Q: The target is a DUF4926 domain-containing protein from Wilnyevirus: MSDRSRVDTVDAFAVEPQDYVRFTDGTGVHEGAVLAVEDRGDTVTLVLSDDLEGDTIAYELEALAQVDILGFVSELEEVA

The starting nanobody, numbered sequentially rather than by an antibody scheme, is: QVQLQESGGGLVQAGGSLRLSCAASGSISDFKSVDWDRQAPGKQRELVATISSDGSIDYADSVKGRFTISRDNAKNTVYLQMNSLKPEDTAVYYCNAIRPYKDSFLIHYWGQGTQVTVSS

Co-folded model of the target and the binder:
Amino acid sequence: MSDRSRVDTVDAFAVEPQDYVRFTDGTGVHEGAVLAVEDRGDTVTLVLSDDLEGDTIAYELEALAQVDILGFVSELEEVA
Amino acid sequence: QVQLQESGGGLVQAGGSLRLSCAASGSISDFKSVDWDRQAPGKQRELVATISSDGSIDYADSVKGRFTISRDNAKNTVYLQMNSLKPEDTAVYYCNAIRPYKDSFLIHYWGQGTQVTVSS
Repeated sequence: MSDRSRVDTVDAFAVEPQDYVRFTDGTGVHEGAVLAVEDRGDTVTLVLSDDLEGDTIAYELEALAQVDILGFVSELEEVA
Repeated sequence: QVQLQESGGGLVQAGGSLRLSCAASGSISDFKSVDWDRQAPGKQRELVATISSDGSIDYADSVKGRFTISRDNAKNTVYLQMNSLKPEDTAVYYCNAIRPYKDSFLIHYWGQGTQVTVSS
């Protein structure tokens, strides 16, 4: 599990699954939980989930595009 | 979607008071917990106070009796009242929140932080 602990801005290639991110591209500002990252060299594809309905959208970004890390998603722990 | 914004920091003399606010852009009614952490230069980030959805409140020993955490669900805001401030309270204070996501997951959110400086 990622051990990120604060807001950060990273290159798109450094985004990891389970990051909760925000970025801007030619269609606007996007935000959501990263389900998958596909590294394609000069570009990366981020697959986001944007709501509770389970819809996903894939975004292709330049590998060095700036992405804000706003948080992360973790699994619920078993009963404490 | 939820964004957290801290405010209320500043410069204050020892013995003084400040009230920090953590404003959420969305509802906080389903949050599992909201925490205040702090990080002084060159030190590790430490938990200061937490308020849980069941009403439980906990404080670090170093701030008990001086700091009070509270929440206002109508304003989607969590507060940290800091009294009897000491120079060692100098730090960047962060608001963090955790809420349920997709039944089996939690989303962890962070704010960007607000600086508190306590002069002697």

A: All structures and binding outcomes here come from computation, not measurement.

Q: Is binding impaired by L106Y in the binder?

A: No, it's predicted to be preserved, and the starting design remains the reference. At this CDR3 position, both residues rest against target L76 and form a backbone hydrogen bond with target S74, so there seems to be room for a ring.

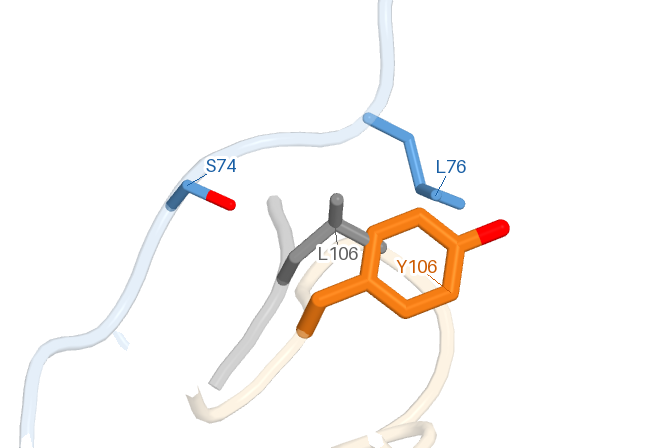
L106Y beside target S74 and L76, with the old side chain gray, the new one orange and target residues blue. Here and below, any dashes link polar atoms that lie close in one sampled model; only those that persist from model to model count as bonds in the text.

Q: With D103E/L106P, would the binder hold on more firmly?

A: No, less firmly, by prediction. Binder D103 only grazes target L76, while L106 pairs with the backbone of target S74. The variant cannot be placed reliably. Proline lacks an amide hydrogen and could disrupt that pairing, though neither mutation is tested alone.

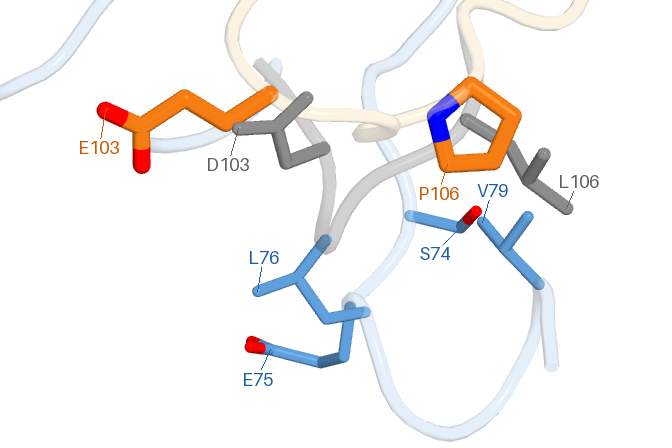
D103E/L106P with target S74, E75 and L76.

Q: What outcome would you anticipate from Y101F/D103G?

A: Essentially no change in predicted binding. Without its hydroxyl, the binder's ring at 101 shifts from target A33 and V73 to D50, D51 and L52, perhaps an even trade. Binder 103 still just brushes target L76.

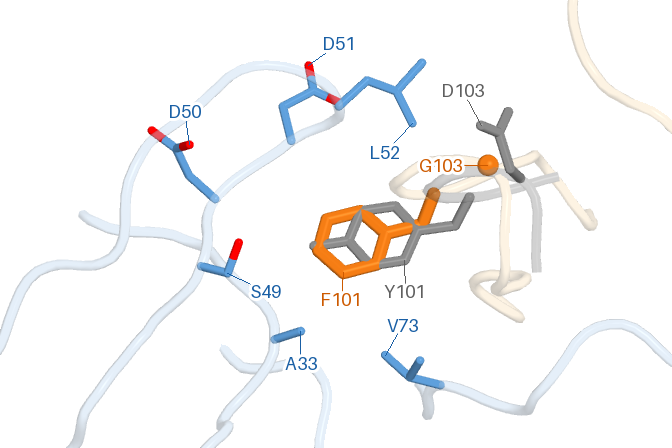
Y101F/D103G with target A33, D50, D51, L52 and V73.

Q: Does F105Y compromise binding relative to the reference?

A: No, the prediction matches it. Tyrosine keeps the ring's contacts with target V73, S74 and E75, and both it and binder Y101 now reach target L52. The extra contact brings no clear benefit.

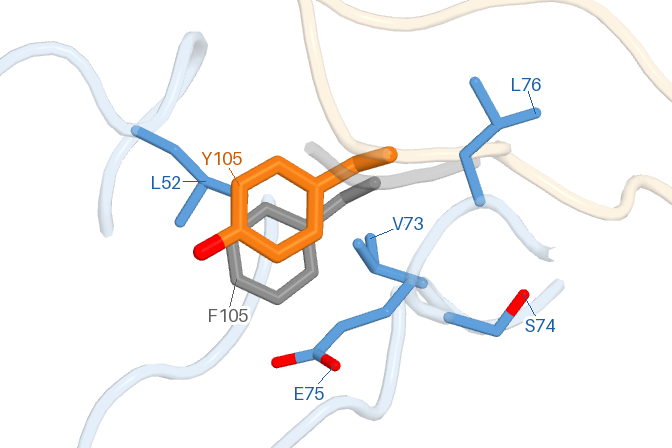
F105Y among target L52, V73, S74 and E75.

Q: Is binding impaired by L106I/I107F?

A: Yes, the modelled binding is impaired. In the reference, binder L106 lies against target L76 and binder I107 against target Y20; the variant's placement is uncertain. Branching near the backbone at 106 or extra bulk at 107 might disturb this stretch.

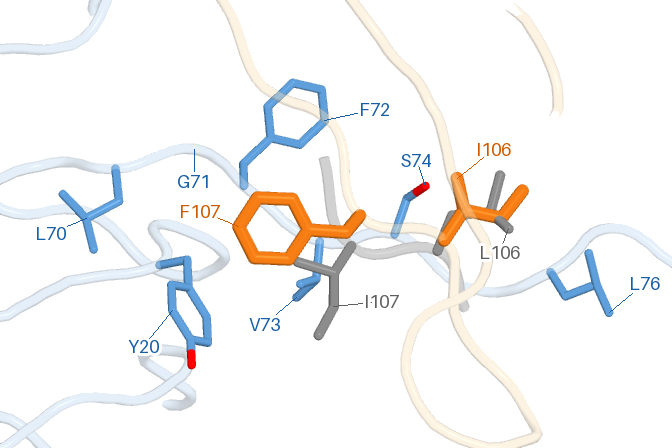
L106I/I107F with target Y20, V73, S74 and L76.

Q: Would K102M give a firmer hold?

A: No, it's expected to hold about as firmly as before. The binder's lysine only skims target D51 and L52, and methionine only skims target S49, while binder Y101 gains contact with D51. The positive charge appears dispensable.

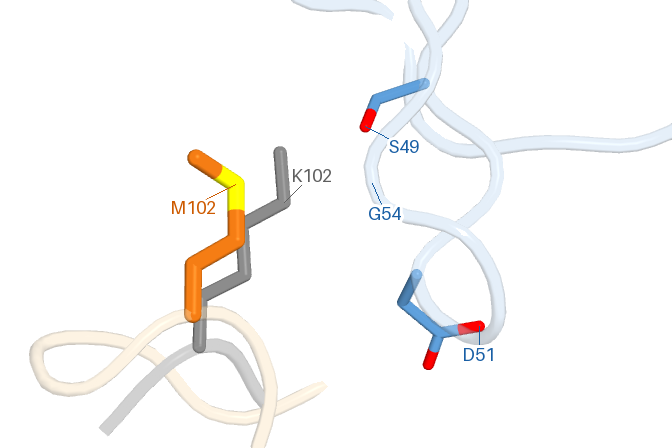
K102M near target S49, D51 and G54.

Q: What would you expect from K102S/F105L?

A: An improvement in predicted binding, making this the new reference. Binder S102 has no lasting target contact, and L105 keeps only E75 of the ring's target partners. Elsewhere, binder Y101 gains a hydrogen bond to the backbone of target A33, and framework Y94 meets target R6 through packing and a hydrogen bond. Smaller side chains may let the binder settle differently, but neither mutation can take sole credit.

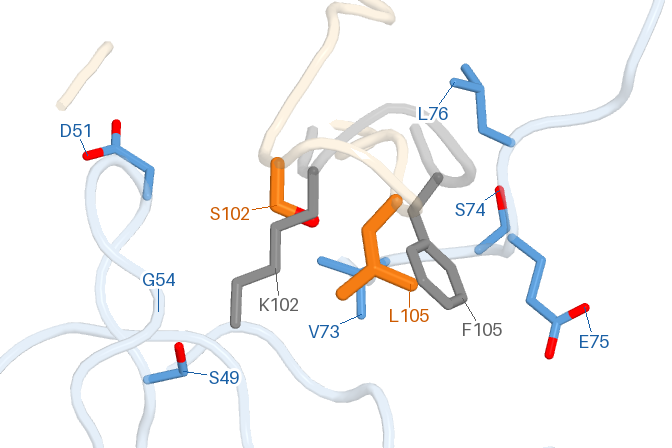
K102S/F105L with target D51, V73, S74 and E75.

Q: Does H108L/Y109F compromise binding relative to this new reference?

A: Yes, severely in the prediction. Binder H108 normally lies against target F72, pairs with its backbone and hydrogen-bonds to target S74, while binder Y109 touches target Y20. No dependable arrangement emerges for the variant. Leucine's side chain cannot hydrogen-bond, which may contribute.

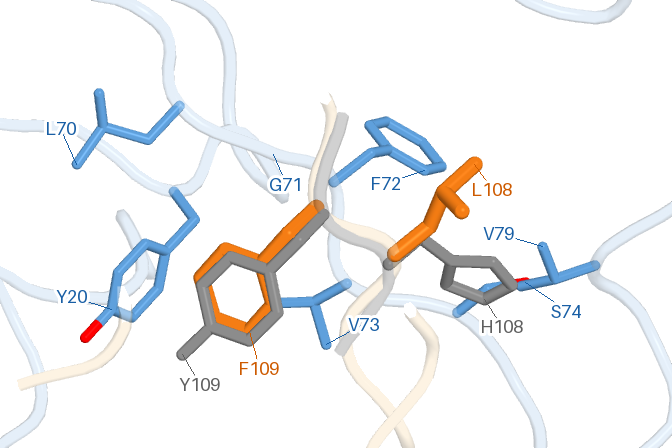
H108L/Y109F with target Y20, F72 and S74.

Q: Is binding impaired by R99S/Y101F?

A: Yes, it's computed to be weaker. The binder loses R99's salt bridge to target D51. F101 still packs broadly but lacks Y101's hydrogen bonds to the target backbone at A33 and S49, and binder Y94 loses its bond to target R6. Since Y101F is tolerated alongside D103G in the starting design, the salt bridge may matter, or the hydroxyl may count for more in this reference.

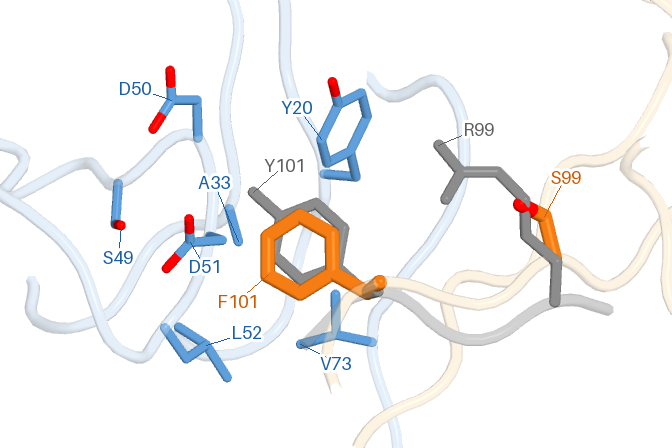
R99S/Y101F with target Y20, A33, S49 and D51.

Q: Would the binder grip more firmly with L106T/H108V?

A: No, far less firmly, according to the prediction. The original residues pair with the target backbone at S74 and F72, and the variant has no trustworthy placement. Threonine and valine generally suit strands, so the trouble may be shorter side chains covering target L76 and F72 poorly, or the loss of histidine's hydrogen bonding.

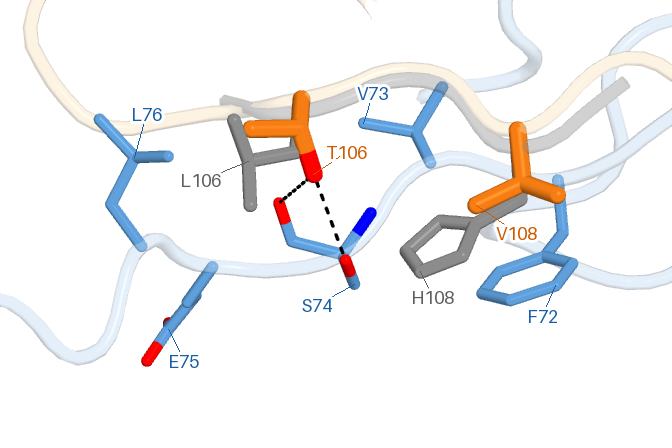
L106T/H108V along target F72, S74 and L76.

Q: What do you anticipate for S104H/L106R?

A: A large decline in predicted binding. Binder S104 and L106 pair with the backbone of target L76 and S74, respectively, but the variant's contacts are uncertain. A charge beside hydrophobic L76 could be unfavorable, as could bulk at 104; this round cannot separate them.

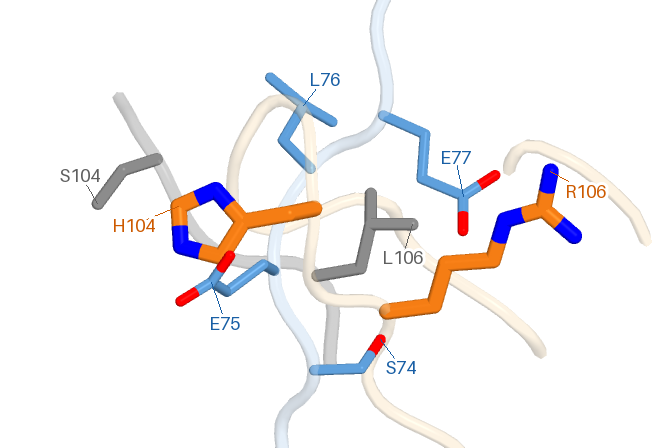
S104H/L106R, laid onto the earlier design's pose, with target S74, E75, L76 and E77.

Q: Does Y101W compromise binding relative to the reference?

A: Yes, it compromises modelled binding. Tryptophan hydrogen-bonds to the backbone of target D50 but gives up tyrosine's bonds to target A33 and S49 and its contact with target Y20. The larger ring seems a poorer match for this partly polar patch.

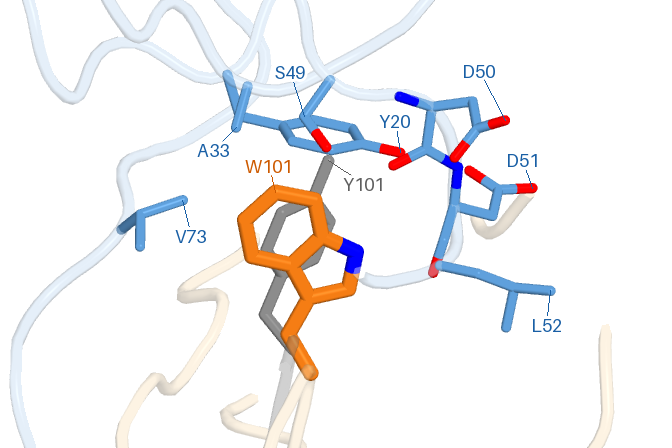
Y101W among target Y20, A33, S49 and D50.

Q: Is binding impaired by H108Y?

A: Yes, it's predicted to suffer. Histidine engages target F72 and S74, whereas the tyrosine variant cannot be positioned with confidence. This single mutation suggests that histidine's size and hydrogen-bonding geometry matter, consistent with the declines in the pairs containing H108L and H108V.

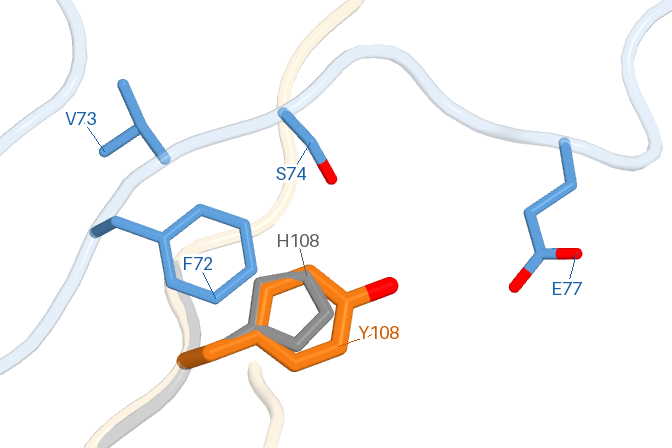
H108Y beside target F72, V73 and S74.

Q: With I98V/Y109L, would the binder hold on more firmly?

A: Yes, more firmly in the prediction, and both mutations join the reference. Binder 98 makes no stable target contact either way, and L109 rests on target Y20 as tyrosine does. Elsewhere, target R6 trades its hydrogen bond with binder Y94 for a salt bridge with binder D37. Binder Q3 bonds to target E31, and binder L105 reaches target V73. The benefit may be indirect and cannot be assigned to either mutation.

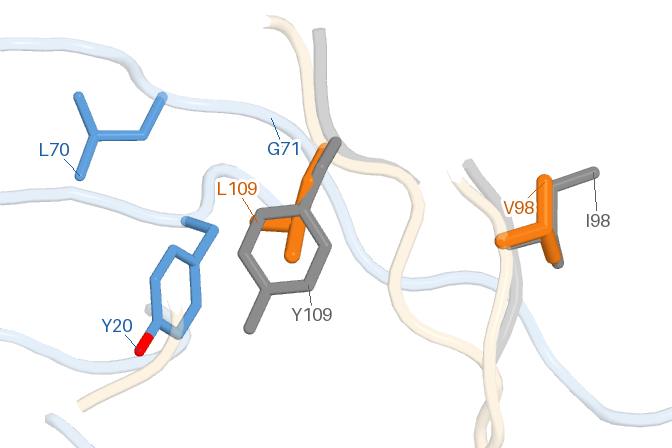
I98V/Y109L with target Y20, L70 and G71.

Q: What outcome would you expect from Y101W/L106I?

A: A steep decline in computed binding. Binder W101 loses tyrosine's hydrogen bonds to the target backbone at A33, S49 and D50, while I106 keeps leucine's contacts. Target R6 exchanges its salt bridge for hydrogen bonds with binder Q39 and Y94, and binder L105 leaves target V73. Y101W probably contributes, given its earlier result alone, but L106I may add to the cost.

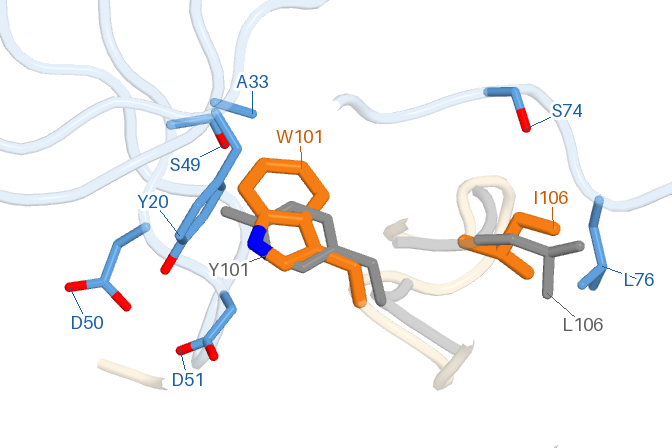
Y101W/L106I with target A33, S49, D50, S74 and L76.

Q: Does I107L compromise binding relative to the reference?

A: No, it's a predicted improvement and becomes the reference. Both isomers sit against target Y20 and V73. Binder R45 adds packing against target S5, while binder Q3 loses its bond to target E31. These contacts don't clearly explain the gain.

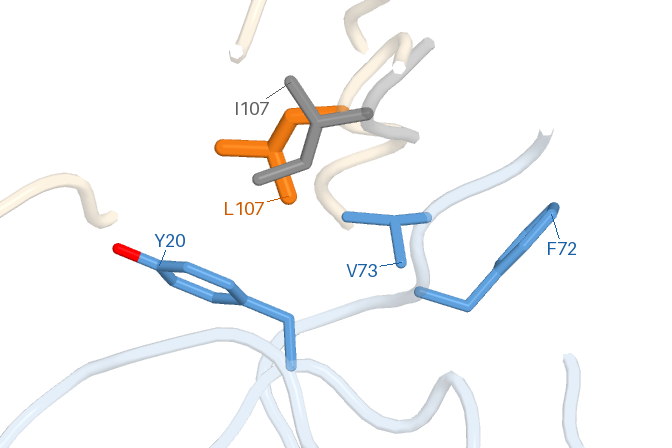
I107L with target Y20, F72 and V73.

Q: Which design comes out best overall?

A: The one carrying I98V/K102S/F105L/I107L/Y109L, predicted to bind far better than the start: QVQLQESGGGLVQAGGSLRLSCAASGSISDFKSVDWDRQAPGKQRELVATISSDGSIDYADSVKGRFTISRDNAKNTVYLQMNSLKPEDTAVYYCNAVRPYSDSLLLHLWGQGTQVTVSS

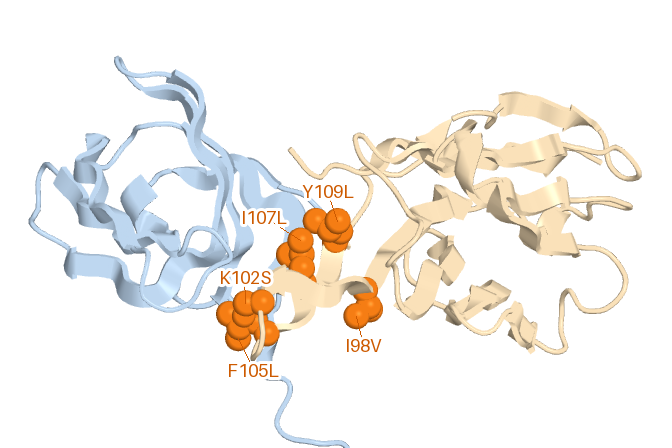
The final complex, with the target pale blue, the binder pale orange and side chains that differ from the start as orange spheres.

Q: What does this target want from a binder?

A: The predictions favor a binder strand running along the target's own, with binder S104, L106, H108 and W110 pairing backbone to backbone with target L76, S74, F72 and L70. They favor histidine at 108 and leucines at 105, 107 and 109 around target V73 and Y20, though only L107's benefit is isolated. Position 106 accepts leucine or tyrosine against target L76.

Beside that strand, they favor binder Y101, which combines ring packing with hydrogen bonds to the target backbone, and probably R99 opposite target D51. Binder 102 and 103 appear to contribute little directly. Framework R45, Y94, W110 and Q112 hold the target's R4 to V7 loop, though no round varies them.

The predictions argue against tryptophan at 101 and against replacing H108. Proline, isoleucine, threonine and arginine at 106 also deserve caution, although each appears only alongside another mutation.